# Tuning a minibinder against a DUF3783 protein

The target is a DUF3783 domain-containing protein from Clostridiaceae.

Target sequence: MNNNKVMLIYGFHIGEIAKLDKLIEAKEIPGYKKISSEMSKMKISSILEGYKFEIYNGNLPKEKLVVFNNFNDVEINVAIKCLKEISKGIIMAVVTPTSIDWTFEYLLEHLIEERQWYKDNNPTK

Starting binder: MSRLEELVEEQAYAIARDTDRFPEALGEFKVRARELGASPEEAVRAARRVYRRLDRRGRLSVYRALFIRALIGEMEEEAERERRQ

The two are predicted to dock like this:
């Protein structure tokens, strides 16, 4: 099932995606699938399997998100370096046995909440 | 737990607040691991042990998991580069 190597990307502008395309080719990392707020009610598993739904207006937070599926550790490290060249404030995660059954909106909200928890409990210097 | 494992955990904790700090955290880990005399292969093994330990204890957050996997990837590439020297 290594043919499932893909990163789901959300909230990137067209210029950032163009930069990502160049970096993917240059560094030979697995590609991406764009996801949007209209997919908010889809499970991560369904998105990865390629199902499409016409979804109601999704009102998701305006965040940049990347979710890695089936990348190995080297691929993850290289991809993170590429993404940091493109933008800041990107929420990044890996698909896990737990999160694969979550909806996109639940995953995004969970990641935002967890980020906020760390900021509240670990103030910077 | 070994000093190297403590270093992995310390860096993973620092990054949990902000993924924008990944480059600094990875760089600091590499410098301090070398000061401890650790090889890249030793760093990979230590990072895997920390990953499993945190996971078993339910303390492996999404952000910590991502950093540790990136650290393993970095150290695996460094090990390969050193084999060519």
């Amino acid at each position: 099932m290594n043919n499932n190597k893909v990163m789901l990307i959300y909230g990137f502008h067209i210029g950032e995606i163009a930069k990502l395309d160049k970096l993917i080719e240059a560094k030979e990392i697995p590609g991406y699938k764009k996801i949007s707020s209209e997919m908010s009610k889809m499970k991560i598993s369904s998105i990865l399997e390629g199902y499409k739904f016409e979804i109601y207006n999704g009102n998701l937070p305006k965040e940049k998100l990347v979710v890695f599926n089936n990348f190995n550790d080297v691929e993850i490290n290289v991809a993170i370096k590429c993404l940091k060249e493109i933008s800041k404030g990107i929420i990044m995660a890996v698909v896990t046995p737990t999160s694969i059954d979550w909806t996109f909106e639940y995953l995004l909200e969970h990641l935002i909440e967890e980020r906020q928890w760390y900021k509240d409990n670990n103030p910077t210097k | 737990m070994s000093r190297l494992e403590e270093l992995v955990e310390e860096q993973a904790y620092a990054i949990a607040r902000d993924t924008d700090r990944f480059p600094e955290a990875l760089g600091e880990f590499k410098v301090r691991a070398r000061e401890l005399g650790a090889s890249p292969e030793e760093a990979v093994r230590a990072a895997r042990r920390v990953y499993r330990r945190l996971d078993r204890r339910g303390r492996l957050s999404v952000y910590r998991a991502l950093f540790i996997r990136a650290l393993i990837g970095e150290m695996e590439e460094e090990a390969e580069r050193e084999r060519r020297q």

All structures and binding effects described here are computed predictions, not laboratory measurements.

## Round 1: F22W and A70L

Does the F22W, A70L variant bind better or worse than the starting design? Far worse, the prediction says.

Originally, F22 in binder helix 2 rests on target I80, and A70 in helix 4 on target N77. Both larger replacements lose those partners, and the binder docks differently. Crowding is a plausible cause, though either mutation could be responsible.

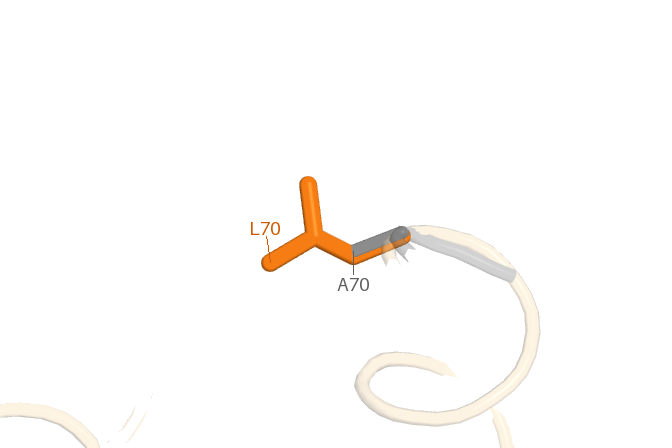
A70L, with the old binder overlaid on the new pose, the old side chain gray and the new orange; target residues, blue in other close-ups, are too distant to draw. Throughout, dashed lines are the polar contacts of just the one model drawn; the text follows the consensus of the predictions, so the two can differ.

## Round 2: R21F and E77D

What do R21F and E77D do to predicted binding? Decline, and steeply.

Binder R21, in a loop, only grazes target K84, and phenylalanine finds no lasting partner. Binder E77 lies against target V74, which aspartate, one carbon shorter, hardly reaches. Binder S61 also stops packing against target Y118.

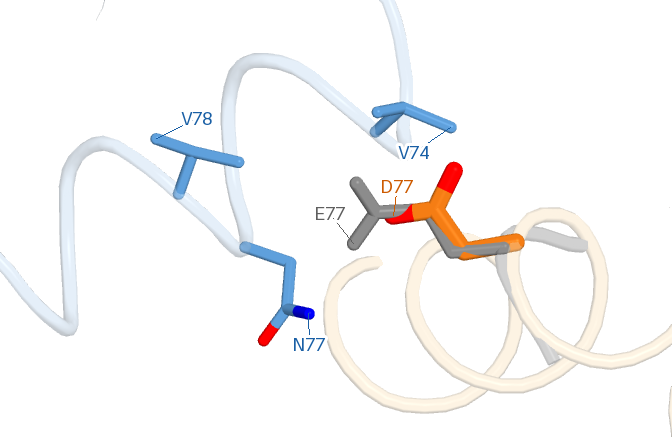
E77D beside target V74, N77 and V78.

## Round 3: Y63H and E77A

True or false: Y63H with E77A loosens binding? True, and the predicted loss is large.

Binder Y63 hydrogen-bonds to the backbone of target L111 and lies across E114 and R115. The smaller histidine bonds and packs with E114 alone. Alanine at binder position 77 gives up target V74, and binder D20 and P23 lose contacts with target K84.

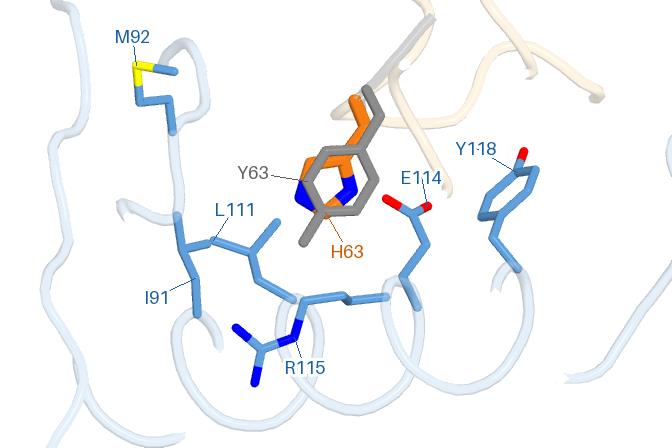
Y63H among target residues including L111, E114 and R115.

## Round 4: P23A and R69D

Do P23A and R69D make a better binder? No, they are predicted to make a much poorer one.

Binder R69 forms a salt bridge with target D73, hydrogen-bonds to the F71 backbone and leans on I76. Aspartate instead puts a negative charge beside D73, which probably repels it. Alanine at binder position 23 loses proline's contact with target K84, and the binding pose changes.

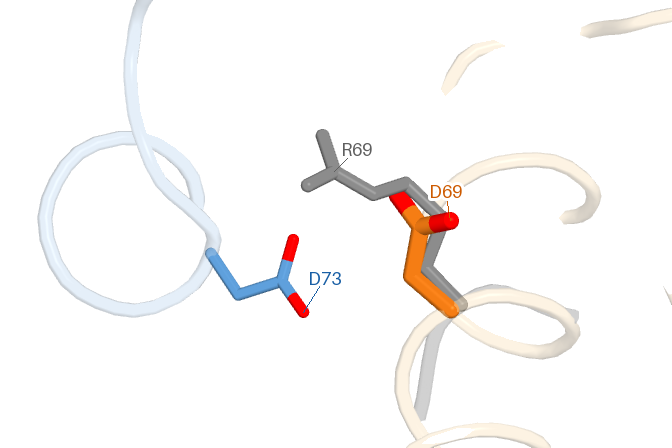
R69D near target D73, with the old binder overlaid on the new pose.

## Round 5: A16F and R17M

Should A16F with R17M be avoided? Not necessarily, since predicted binding is about the same.

Both positions in binder helix 1 keep touching target Y118. Phenylalanine also reaches target E114, and methionine R115, but arginine's hydrogen bond to the target N122 backbone goes, as does binder S61's packing on Y118. Gains and losses may cancel, and the starting design stays.

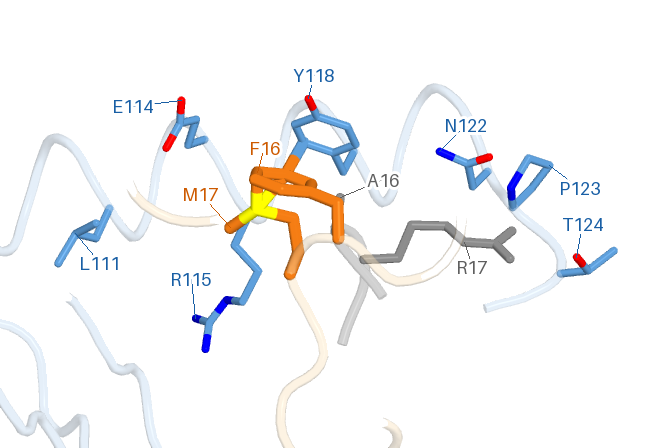
A16F and R17M with target residues including E114, R115, Y118 and N122.

## Round 6: A16D and F22W

Is binding better or worse with A16D and F22W? Worse, according to the prediction.

Aspartate still touches target Y118, as alanine does, but tryptophan again loses target I80, suggesting a poor fit for the bigger ring. The binder shifts: its D55 meets target T96 and T98, while its T19 and D20 lose contacts with target I90, K84 and K88.

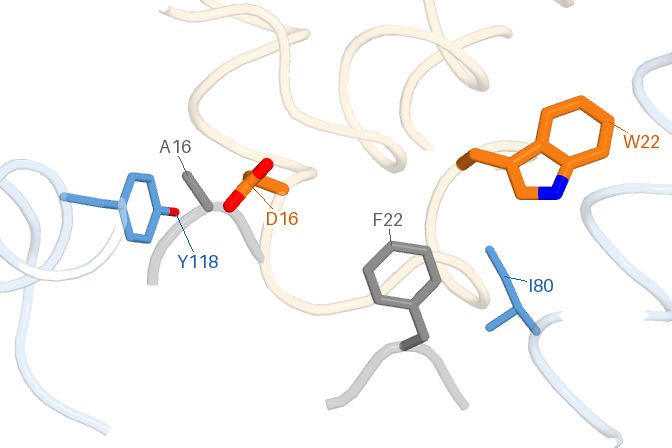
A16D and F22W with target I80 and Y118.

## Round 7: D20N and A70R

Which word sums up D20N with A70R? Decline, in computed binding.

Binder D20 pairs with the positive charge of target K84 and also contacts K88 and G89. Neutral asparagine holds none of them. At binder position 70, arginine leaves target N77 and merely brushes D73 in a different pose. Lost charge and added bulk could each contribute.

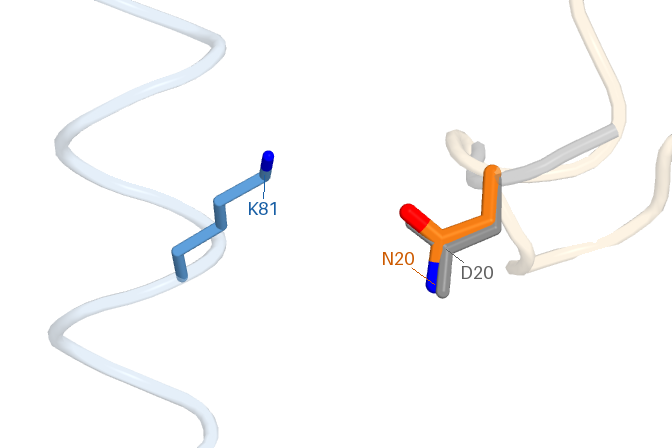
D20N near target K81, with the old binder overlaid on the new pose.

## Round 8: S61A and I72T

Is it true that the S61A, I72T variant binds less tightly? Yes, modelled binding drops.

Alanine lacks the hydroxyl that lets binder S61 hydrogen-bond to target Y118, and it only skims target M92 and E114. In binder helix 4, the smaller threonine loses isoleucine's contact with target D73. The binder settles into another pose.

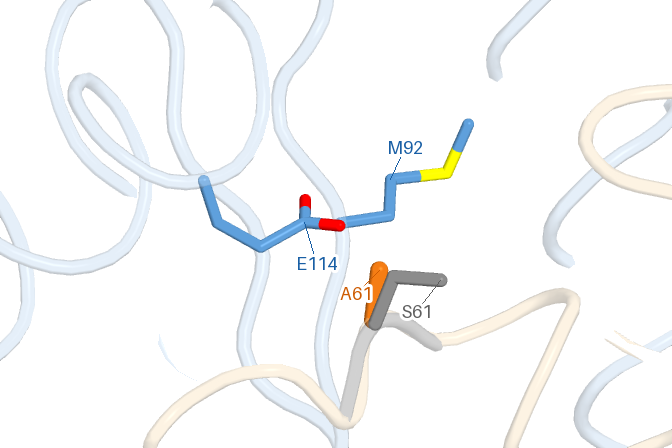
S61A near target M92 and E114, with the old binder overlaid on the new pose.

## Round 9: R3E and E76R

Is the R3E, E76R version the better binder? No, it is predicted to be poorer.

Binder position 3 has no stable target contact either way. Binder E76 sits near the like charge of target D73, yet arginine forms no salt bridge there. Binder R17, T19 and D20 lose contacts, for reasons the local changes don't explain. The starting design remains the best design so far.

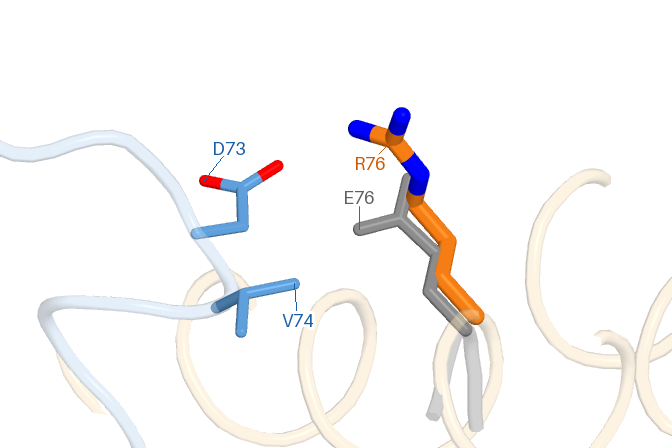
E76R beside target D73 and V74.

## Round 10: I15V and P23L

Should I15V with P23L be avoided? No, the pair boosts predicted binding, and both mutations are carried forward.

At binder position 23 in helix 2, proline touches target K84, whereas leucine spans K81 and K84. Lysine's long hydrocarbon stem may suit a nonpolar neighbour. Binder F22 also gains target K84, and binder S61 and V62 gain hydrogen bonds to target E114, although binder T19 and D20 lose some contacts. Neither residue at binder position 15 steadily touches the target, but an indirect contribution remains possible.

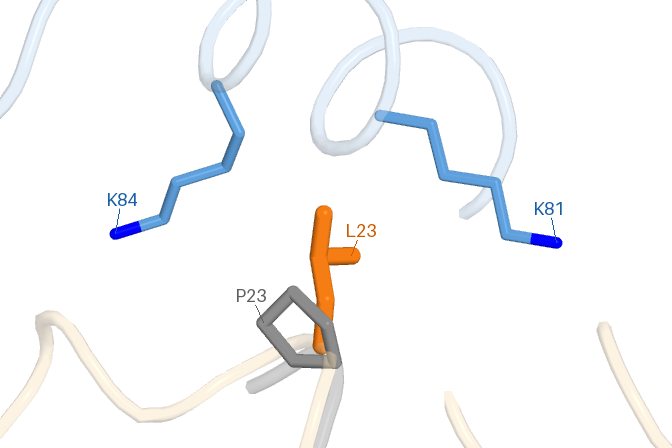
P23L beside target K81 and K84.

## Round 11: R59Y and E74Y

Does the R59Y, E74Y variant bind better or worse than the best design so far? Far worse, by prediction.

Binder E74 hydrogen-bonds to target N77 and forms a salt bridge with K81, while uncharged tyrosine only grazes them. In a binder loop, replacing R59 removes a hydrogen bond to the target K125 backbone. Aromatic rings appear to be poor substitutes for these polar links.

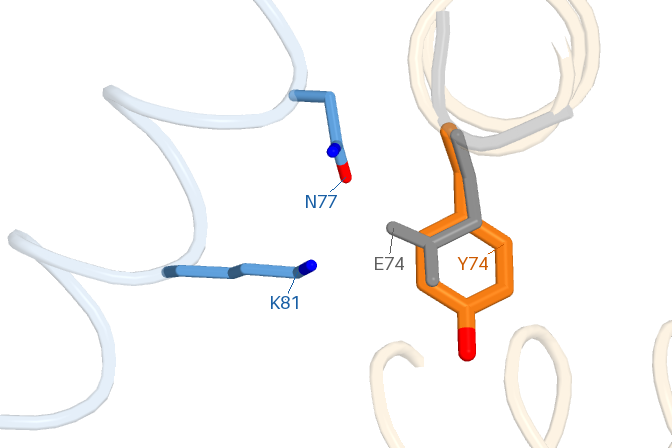
E74Y beside target N77 and K81.

## Round 12: L23P and R69E

What follows from L23P and R69E? Decline, and a large one in predicted binding.

The variant cannot be placed reliably on the target, so its contacts are unknown. It gives up the leucine that touches target K81 and K84, and the arginine that pairs with target D73. Repulsion between glutamate and D73 would be consistent with round 4.

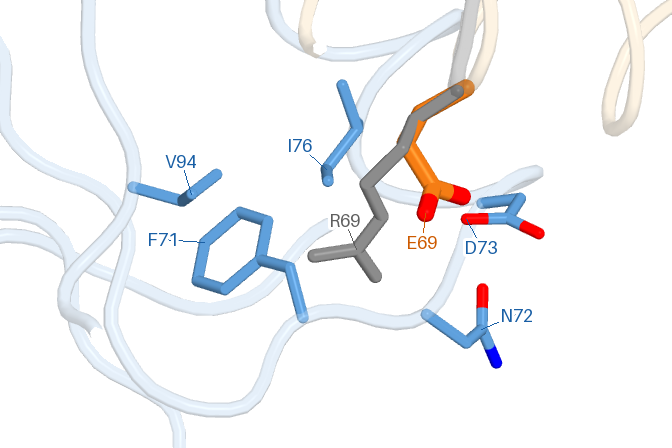
R69E with target F71, N72, D73, I76 and V94, the variant overlaid on the earlier design's pose.

## Round 13: Y13S and L66M

True or false: Y13S with L66M weakens binding? False, as predicted binding is roughly equal. Neither mutation is kept.

Serine loses binder Y13's contacts with target Y118, N122 and P123. Binder L66 nestles against hydrophobic target residues F68, I80 and M92, and flexible methionine trades I80 for A93 and V94. That packing, with new contacts from binder R17 and F22, may offset the loss.

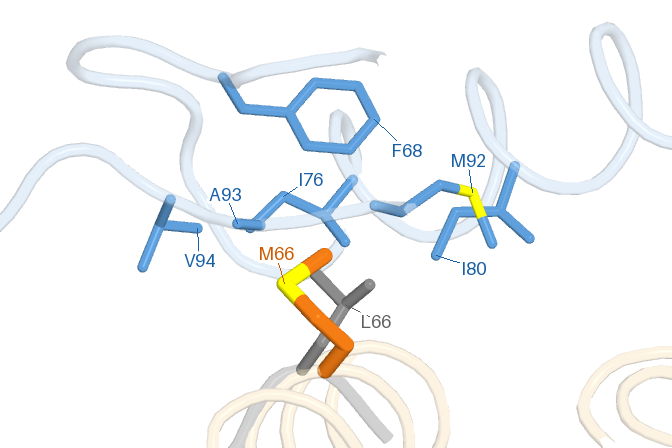
L66M among target F68, I76, I80, M92, A93 and V94.

## Round 14: L66V and R69N

Do L66V and R69N improve on the best design so far? No, the expected binding is much poorer.

Valine, shorter than leucine, touches target M92 and A93 but misses F68 and I80. Asparagine keeps target I76 but loses arginine's salt bridge to D73 and hydrogen bond to F71. Both replacements probably lack reach, and asparagine also lacks the charge.

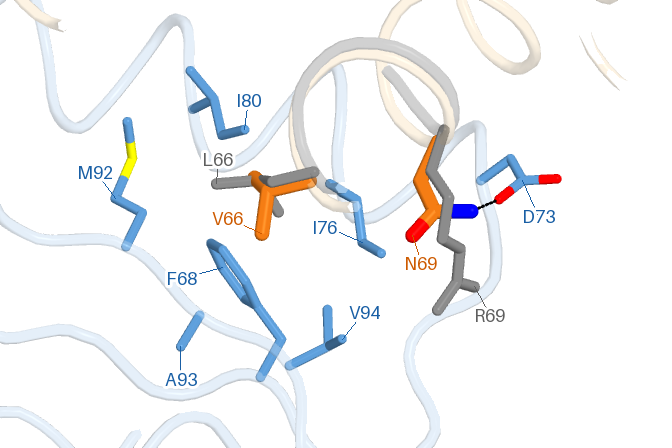
L66V and R69N with target residues including F68, D73, I76 and M92.

## Round 15: T19R and R64P

Are T19R and R64P a pair to avoid? No, predicted binding improves, and both join the best design so far.

Binder loop position 19 exchanges a backbone hydrogen bond with target K84 for a salt bridge to E114 and packing against R115. At binder position 64, proline rests on target Y118, replacing arginine's hydrogen bond. Binder V62 and Y63 gain contacts with target E114, while binder Y13 and S61 lose some of theirs. The new charge pair may help, as may proline stiffening the start of helix 4, but their effects can't be separated.

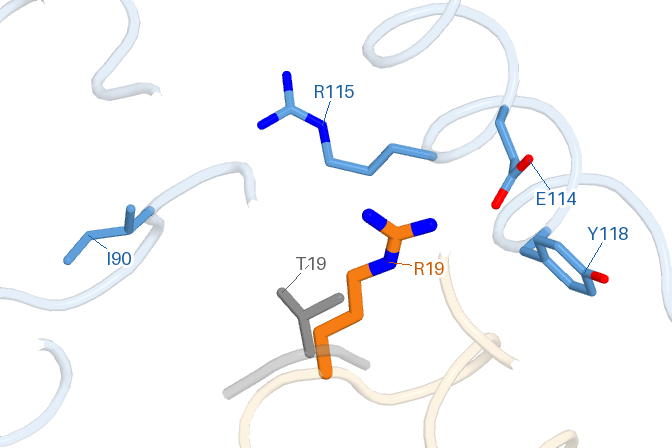
T19R with target I90, E114, R115 and Y118.

## Round 16: A70G and E74S

Is binding stronger or weaker with A70G and E74S? Much weaker, the prediction says.

Glycine loses alanine's contact with target N77 and may loosen helix 4. Serine keeps neither of glutamate's links to target N77 and K81. The pose shifts, pulling binder R19 off target E114 and binder F22 off target I80, and leaving R19 near the like charge of target K84.

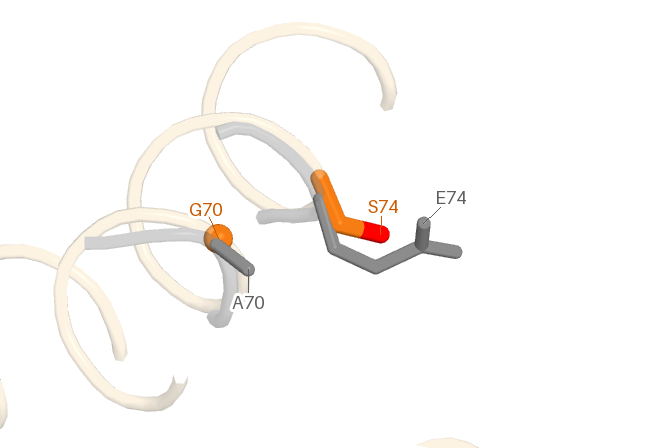
A70G and E74S, with the old binder overlaid on the new pose and no target residue near enough to draw.

## Round 17: R57I and E77K

What verdict describes R57I with E77K? Decline, with predicted binding falling sharply.

R57 in binder helix 3 has no steady partner, and isoleucine only brushes target H110. Lysine reverses the charge at binder position 77 and loses target V74. The binder shifts again, with its D55 meeting target T96 and T98 as its R19 and F22 lose contacts.

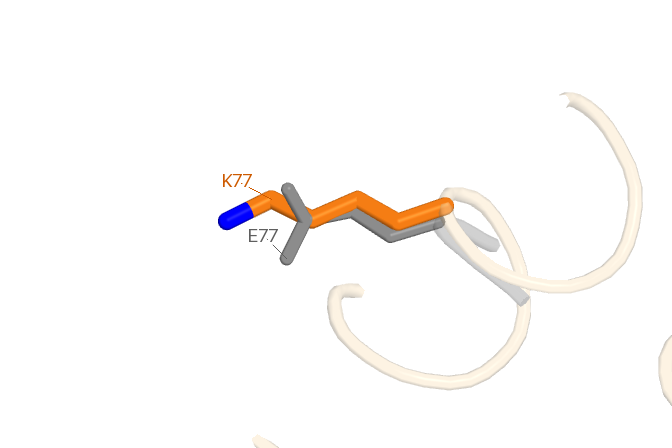
E77K, with the old binder overlaid on the new pose and no target residue near enough to draw.

## The final design

The best design overall carries I15V, T19R, P23L and R64P. It is predicted to bind far better than the start, with a confidently modelled interface.

Final sequence: MSRLEELVEEQAYAVARDRDRFLEALGEFKVRARELGASPEEAVRAARRVYRRLDRRGRLSVYPALFIRALIGEMEEEAERERRQ

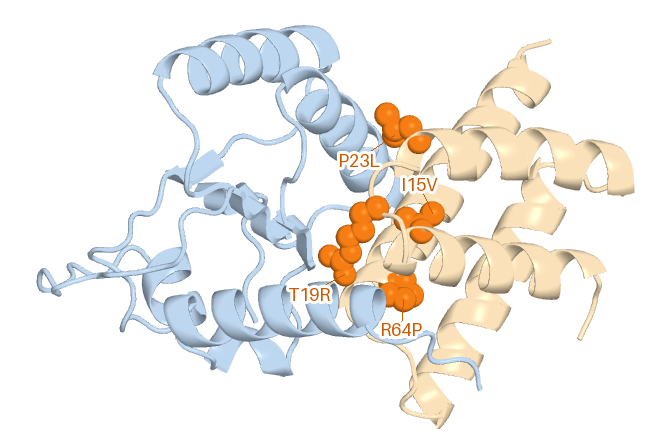
The final complex, with the target pale blue, the binder pale orange and side chains that differ from the start as orange spheres.

## What this target wants

The predictions favor an interface built on binder helix 4. It offers leucine, or perhaps methionine, at 66 for target F68 and M92, arginine at 69 for target D73, alanine at 70 against target N77, and glutamates at 74 and 77 for target K81 and V74, respectively.

Around that core, they favor nonpolar binder residues F22 and L23 along target I80 and K84. Binder R19 supplies a positive partner for target E114, while binder S61 through P64 bring hydrogen bonds and packing to target E114 and Y118.

Because mutations come in pairs, individual preferences remain inferences. Still, the predictions argue against acidic or short residues at binder position 69, tryptophan at 22, bulk or glycine at 70, and replacing the glutamate at either 74 or 77.